Scientist: The target is the KANL3/Tex30 alpha/beta hydrolase-like domain-containing protein from Mycobacteriales.

Target sequence: MSSVSEFDVSDDDGGASEDRVVGTLHRPDADPRAVVVLAHGAGANREATILVAVADELCARGLAVARIDLPYRQRRPKGPPSPSGAGRDRDGIRAATAHVGAVVDRDVPVFVGGHSYGGRQASMVAAESPGLVDGLILTSYPLHPPGKPDRLRTEHFPEIDCGVVVVHGASDPFATHDELVAALELVPGPTTLVEIAGVGHDLRPDRKPVAALTGDAVFAALF

Starting nanobody, numbered sequentially: QVQLVESGGGLVQPGGSLRLSCAASGFDLGSYFATWVRQAPGKGPEWIATILRNGNTLYDDSTKGRFTISRDNAKNTLYLQMTSLKPEDTALYYCAKEKILVIGPPFPPFYYRGPGTQVTVSS

Modelled complex:
Amino acid sequence: MSSVSEFDVSDDDGGASEDRVVGTLHRPDADPRAVVVLAHGAGANREATILVAVADELCARGLAVARIDLPYRQRRPKGPPSPSGAGRDRDGIRAATAHVGAVVDRDVPVFVGGHSYGGRQASMVAAESPGLVDGLILTSYPLHPPGKPDRLRTEHFPEIDCGVVVVHGASDPFATHDELVAALELVPGPTTLVEIAGVGHDLRPDRKPVAALTGDAVFAALF
Amino acid sequence: QVQLVESGGGLVQPGGSLRLSCAASGFDLGSYFATWVRQAPGKGPEWIATILRNGNTLYDDSTKGRFTISRDNAKNTLYLQMTSLKPEDTALYYCAKEKILVIGPPFPPFYYRGPGTQVTVSS
């Protein structure tokens, strides 16, 4: 029987609550085959439907999965993060990853990812921290602001040499299919793009088999 | 020059088997995602199976269990073993290489492919 537990990583590198990461760890029945850390989008928290759906799926398939509230969510219970705080959000992902790795205490692959903003921060963690991340799981990567296709968020892509799974809704205003494929050419690591017809940025995991398709891609591509 | 050339098609009776080959030249097949696609008369292209760079495989549900994709790196050749063939499997079969694996519709028009080999399943 799988289990769910809460954790609070209050790193005191500055002593402030703004560096704190709170999360929910899903543990499978068997010894985990990997550790996964998933972060939420800009307007959400760790209870976002997409994060829960993916975490449940991957845990059912034998992975230890943590859904986290990014550090900015501790300071701001609602609304988007400040751009100046993105570095602390990435530190939070690193801290959660270290914590979950220690709790699982096995030499297994480490995957990080998340939805939208959280996925973007996770991809930057992979680019900035060589050897830390064995794979990325990115749902609804926010390639550019809606209506601003020349404002690409890809500067770090050339530094990502781990495996990457991207899950994209065909109607997502943050990227067209062609834009996303072209941008992903910049990633040296092996990249798999899962296209979901009939949905946009929220992916509607309640209406489409998004979690199952994500699990299939993760187990084919990242293992 | 990058080339993909399919072979092994032909006429076969329902329930029969065929093995398709895709000879790759100008690149190392094992360094890419390699895919079998088919196109029946009057229909759009249909993804069948992909072998990933790490050797893992993915299959479309309609042919899963009947079709097997494999790769021989020494011969730089991709294969599709087809069994329990049905009339609805009649199509032009071609292989494609991909730098980025795309799963799901719409099937992308940009992947490089060969000219195809015809498979006809008929009494």

Colleague: Every structure and outcome here is computed, with no experimental measurement behind it.

Scientist: The first round makes the binder replacements N56Y, L58F and L101D. Which binds more strongly, this variant or the starting baseline?

Colleague: The baseline, by a large predicted margin, so it stays. Its CDR2 residues Asn56 and Leu58 rest against target Ala220, while Leu101 in CDR3 pairs its backbone with the target strand at Thr191 and Leu193 and touches Thr192. Aspartate may pair poorly there, but the variant cannot be placed reliably, and any of the replacements could be responsible.

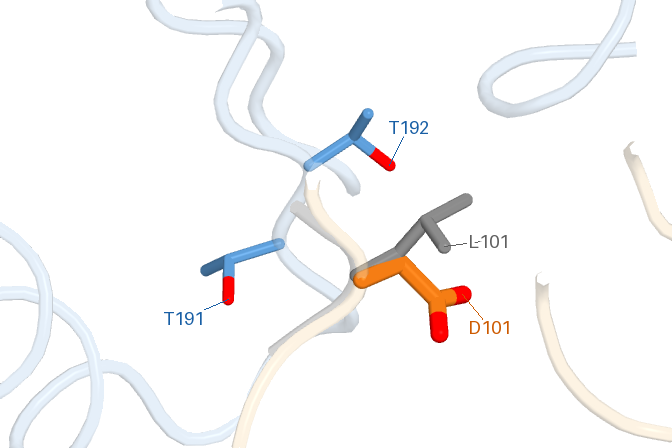
Binder L101D beside target Thr191 and Thr192, with the old side chain gray, the new one orange and target residues blue. Each close-up shows one of several predicted models, with close polar atoms joined by dashes; only those that persist from model to model count as bonds in the text.

Scientist: Do F33Y, R53N and K99N compromise recognition of the target?

Colleague: Yes, predicted recognition suffers, and they are dropped. In the baseline, binder Phe33 and Arg53 lie against target Pro190, and binder Lys99 forms a salt bridge with target Glu185. Neutral asparagine cannot keep that charge pairing, a plausible cost, although no dependable model shows the new contacts.

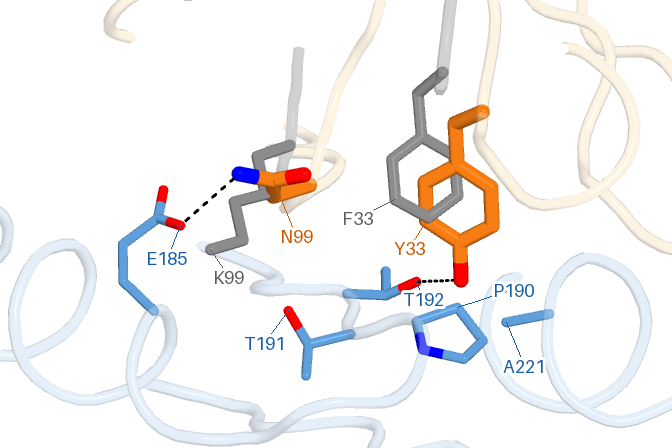
Binder F33Y and K99N with target Glu185, Pro190 and Thr191.

Scientist: Suppose N56Y and L101I are introduced. What happens to binding?

Colleague: It is predicted to weaken greatly, so the baseline stands. Binder Asn56 hydrogen-bonds to the backbone of target Ala220, a job that may not suit a long tyrosine. Isoleucine keeps position 101 hydrophobic but branches nearer the backbone. Without a trustworthy bound arrangement, either explanation is only a guess.

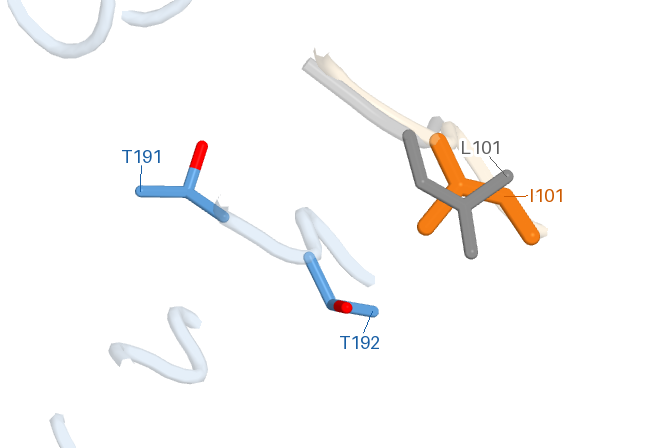
Binder L101I beside target Thr191 and Thr192.

Scientist: How does L52T rank against the baseline?

Colleague: They look equivalent in the prediction, and Leu52 stays. This CDR2 leucine covers Ala220 and Ala221 on a target helix, whereas threonine hydrogen-bonds to the Ala220 backbone. Binder Asn54 also shifts its hydrogen bonding from those alanines to target Phe223. The polar gains may roughly offset the lost packing.

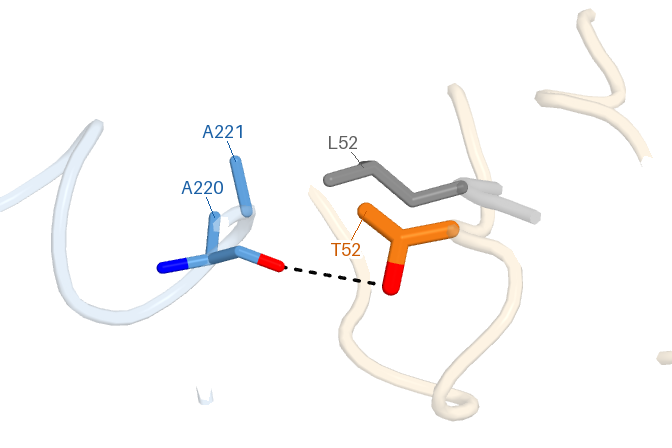
Binder L52T with target Ala220 and Ala221.

Scientist: Is recognition compromised by F33H, R53N and E98S?

Colleague: No, it is predicted to improve, and this becomes the baseline. In CDR1, His33 keeps a ring against target Pro190 and trades packing on Thr191 for a hydrogen bond to its backbone, something a phenylalanine ring cannot offer. Binder Asn53 still meets Pro190, and position 98 has no lasting target contact either way. Histidine seems suited to that mix of proline ring and polar backbone, but the gain belongs to the set.

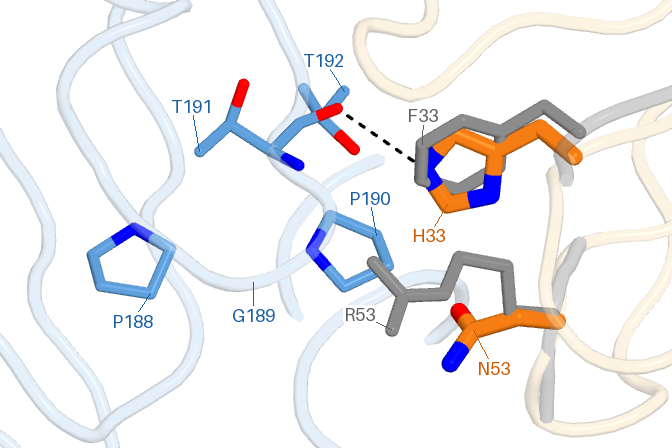
Binder F33H and R53N along target Pro188 to Thr192.

Scientist: What would happen to binding with S31K and I103L?

Colleague: It is expected to improve, and both are carried forward. Like isoleucine, binder Leu103 pairs its backbone with target Leu193 and Glu195 and touches Val194, but it also reaches Thr192, which the baseline misses. Its shape may fit the strand better. Binder position 31 only grazes target Pro190 before and after, though the lysine could still contribute.

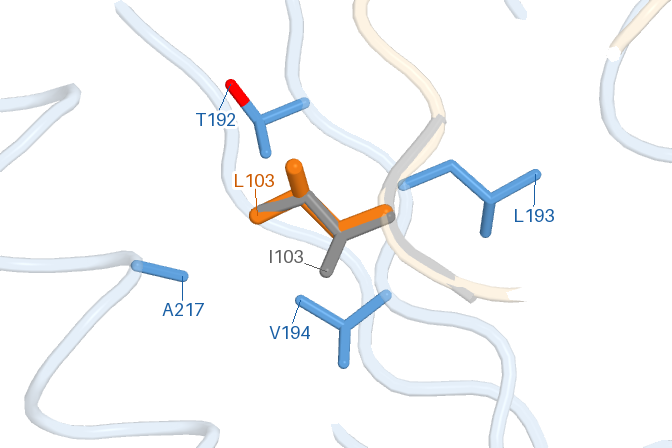
Binder I103L with target Thr192, Leu193, Val194 and Ala217.

Scientist: Which binds more strongly, the baseline or a variant with I100R, P106N and F110I?

Colleague: The baseline is predicted to, and it stays. Binder Ile100 sits against the target helix at Val181, Leu184 and Glu185, with binder Phe110 also on Val181. Arg100 brings hydrogen bonds and a salt bridge to target Glu185, and Asn106 bonds to target Glu195. However, positions 100 and 110 both leave Val181, the binder shifts, and its His33 and Asn53 lose target Pro190. The new polar contacts apparently cannot repay those losses.

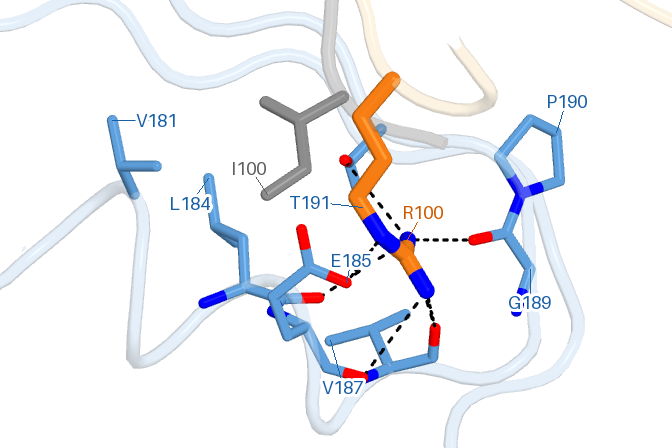
Binder I100R among target Val181, Leu184, Glu185 and Thr191.

Scientist: Do H33Y, S98A and Y111G impair recognition?

Colleague: Yes, severely in the prediction, so none is kept. The contacts do not explain it: binder Tyr33 retains histidine's interactions and adds a hydrogen bond to target Thr192, while positions 98 and 111 have no steady hold on the target in either design. Glycine might loosen CDR3, but that is conjecture.

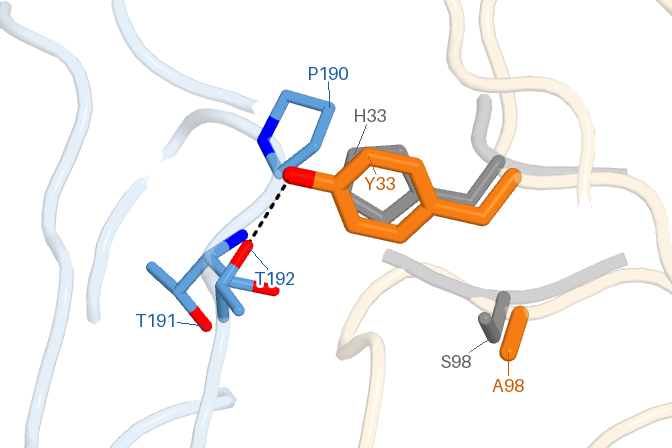
Binder H33Y and S98A with target Pro190, Thr191 and Thr192.

Scientist: Suppose the binder takes N53Y and K99L. How does binding respond?

Colleague: Modelled binding weakens, and the baseline holds. Tyr53 stays on target Pro190 and gains a hydrogen bond to the Ala221 backbone. Leu99 keeps the backbone pairing with target Thr191 and touches Pro190, but loses lysine's salt bridge to Glu185 and its bonds to the Glu185 and Val187 backbones. That oxygen-rich helix end probably prefers a positively charged hydrogen-bond donor.

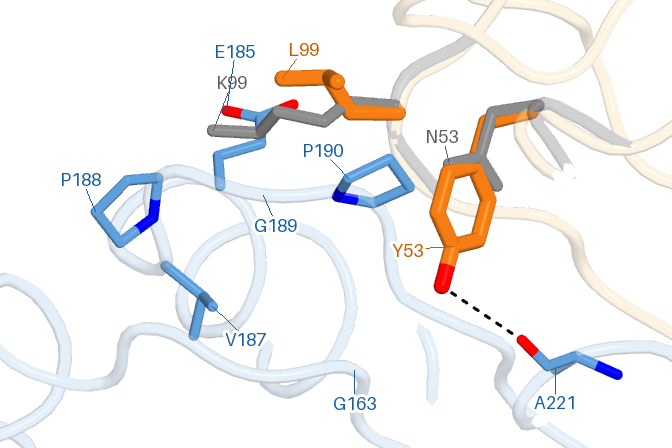
Binder K99L and N53Y with target Glu185, Val187, Pro190 and Ala221.

Scientist: Rank N53H, N56Q and L101I together against the baseline.

Colleague: The baseline is far stronger by prediction and is retained. Its Asn56 bonds to the backbones of target Phe219 and Ala220, and its Leu101 lies along the target strand, while the variant finds no convincing placement. As in the earlier rounds involving them, binder positions 56 and 101 change together, so their effects cannot be separated.

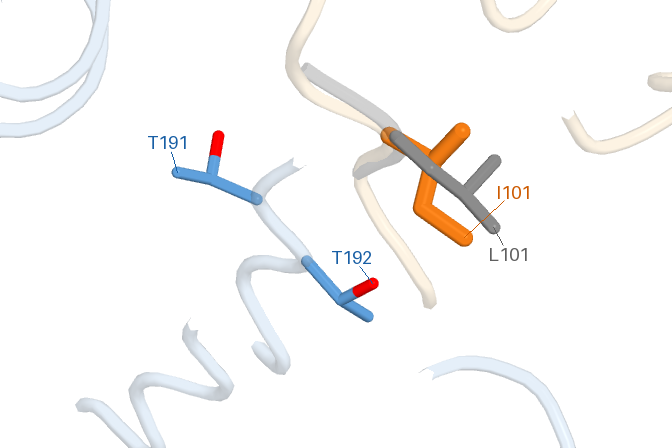
Binder L101I next to target Thr191 and Thr192.

Scientist: Does P109H compromise recognition?

Colleague: No, computed recognition improves, and His109 joins the baseline. Neither residue at this CDR3 position touches the target consistently, so direct contacts give no explanation. Removing proline's backbone constraint might let the loop settle more favorably.

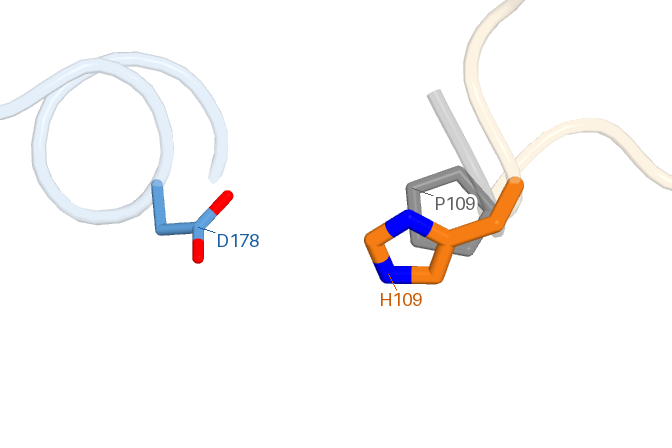
Binder P109H with target Asp178.

Scientist: What if H33Y, A34M and L103I are introduced?

Colleague: Binding is predicted to weaken, so they are set aside. Binder Tyr33 exchanges histidine's hydrogen bond to the target Thr191 backbone for one to Thr192. Ile103 keeps the same partners as leucine, including Thr192, so that contact is not unique to leucine. Position 34 stays out of the interface, though methionine could crowd the binder's interior. The cause remains unclear.

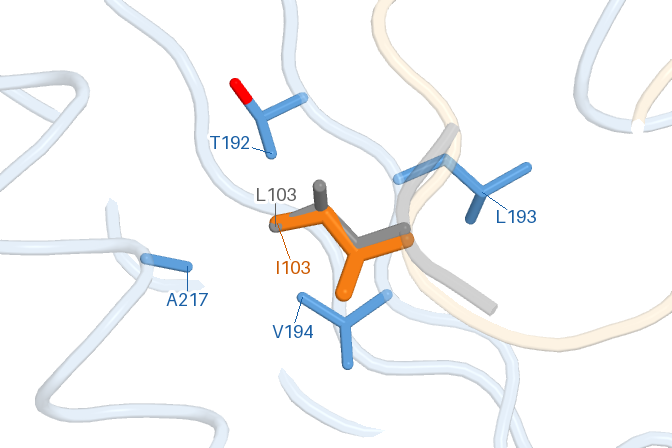
Binder L103I with target Thr192, Leu193, Val194 and Ala217.

Scientist: Between L58Y and the baseline, which is stronger?

Colleague: The baseline, by a wide computed margin, so Leu58 remains. Tyrosine still touches target Ala220, but binder Asn56 loses its packing there, and binder His33 and Lys99 lose theirs on target Pro190 and Gly189, respectively. The larger ring may disturb how the whole binder sits.

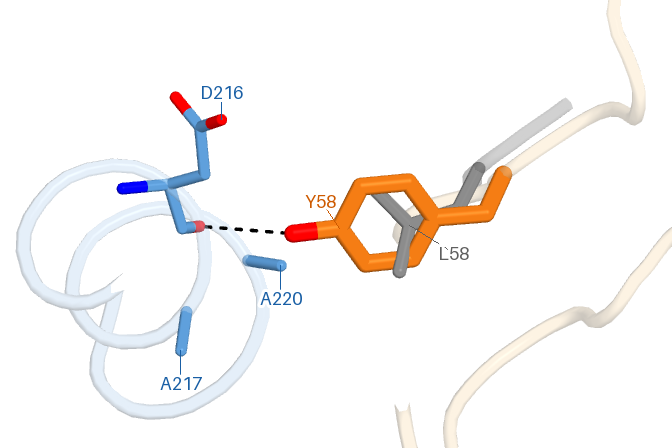
Binder L58Y beside target Asp216, Ala217 and Ala220.

Scientist: Does recognition suffer with K31S, H33Y and K99N?

Colleague: Yes, it falls sharply in the prediction, and the baseline is unchanged. Binder Asn99 keeps only the backbone pairing with target Thr191, giving up Glu185, Val187 and Gly189. Tyr33 again bonds to target Thr192 instead of Thr191, and Ser31 loses a glancing touch on Pro190. Losing Lys99 is a likely contributor, consistent with the other rounds that replace it, though none does so alone.

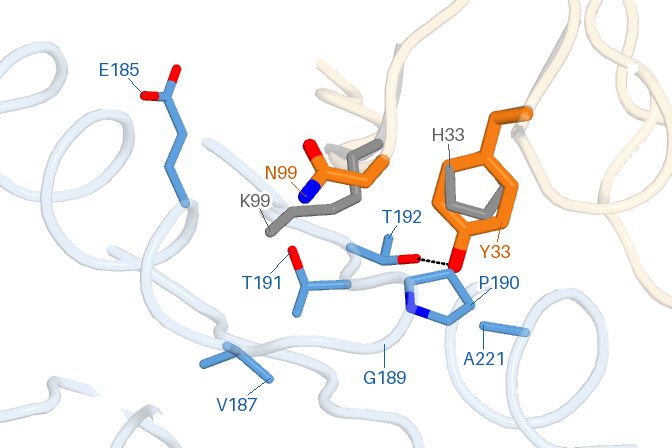
Binder K99N and H33Y with target Glu185, Val187, Pro190 and Thr192.

Scientist: Suppose L52V is made. What happens to binding?

Colleague: It is expected to weaken, so leucine is kept. The shorter valine scarcely reaches target Ala220 and Ala221. Threonine is similarly small yet comes out level on the earlier baseline, perhaps because it compensates with a hydrogen bond that valine's side chain cannot make.

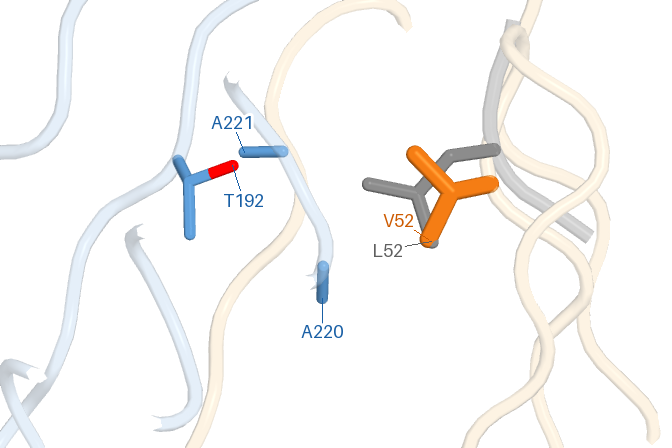
Binder L52V with target Thr192, Ala220 and Ala221.

Scientist: Where does I100L rank against the baseline?

Colleague: Below it in predicted binding, so Ile100 stays. Leucine keeps target Val181 but swaps Leu184 and Glu185 for Thr191 and Thr192, and neighboring binder Lys99 loses its salt bridge to Glu185. Hydrophobicity alone seems insufficient here: isoleucine's shape may hold this part of CDR3 against the helix.

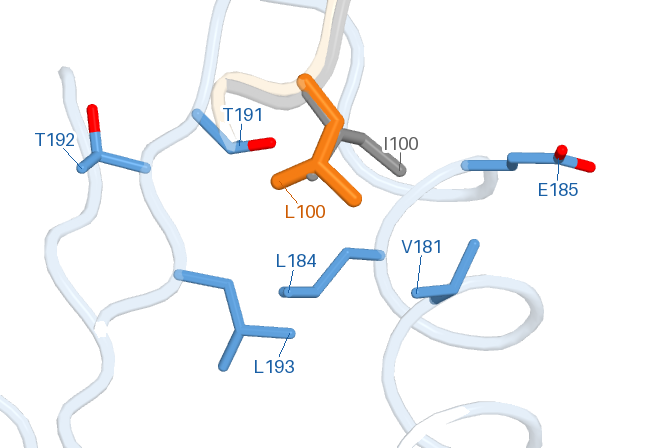
Binder I100L among target Val181, Leu184, Glu185, Thr191 and Thr192.

Scientist: Which design is best overall?

Colleague: The one carrying S31K, F33H, R53N, E98S, I103L and P109H. It is predicted to bind far better than the start, with a confidently modelled interface.

Final sequence: QVQLVESGGGLVQPGGSLRLSCAASGFDLGKYHATWVRQAPGKGPEWIATILNNGNTLYDDSTKGRFTISRDNAKNTLYLQMTSLKPEDTALYYCAKSKILVLGPPFPHFYYRGPGTQVTVSS

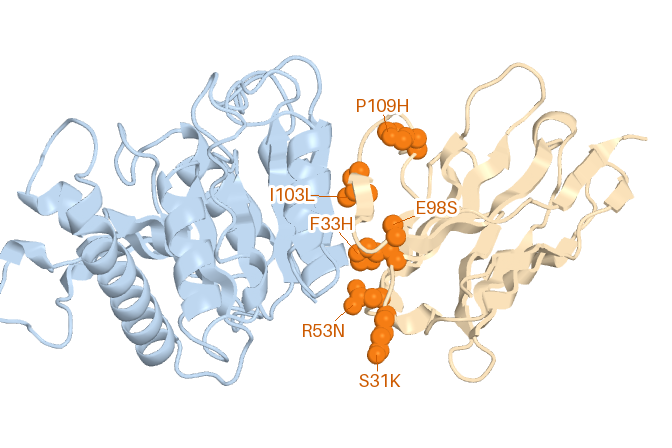
The whole final complex, with the target pale blue, the binder pale orange and side chains that differ from the start as orange spheres.

Scientist: What does this target want from a binder?

Colleague: The predictions favor a CDR3 that pairs its backbone with the target strand from Thr191 to Glu195, with hydrophobic Leu101 and Leu103 lying along it. They favor a positive Lys99 at target Glu185 and a branched, nonpolar Ile100 on the same helix, where binder Val102 meets target His177 and binder Phe110 meets Val181.

Around target Pro190, the preferred design has a small polar ring, His33, alongside Asn53. At target Ala220 and Ala221, binder Leu52 and Leu58 supply packing while Asn54 and Asn56 bond to the backbone. Binder His109 helps for reasons the contacts do not reveal.

The predictions argue against valine at binder position 52, tyrosine at 58 and leucine at 100, each tested alone. With less certainty, because they come in combinations, they also disfavor Tyr33, Arg100, Gly111, losing Lys99, and replacing Asn56 and Leu101 together.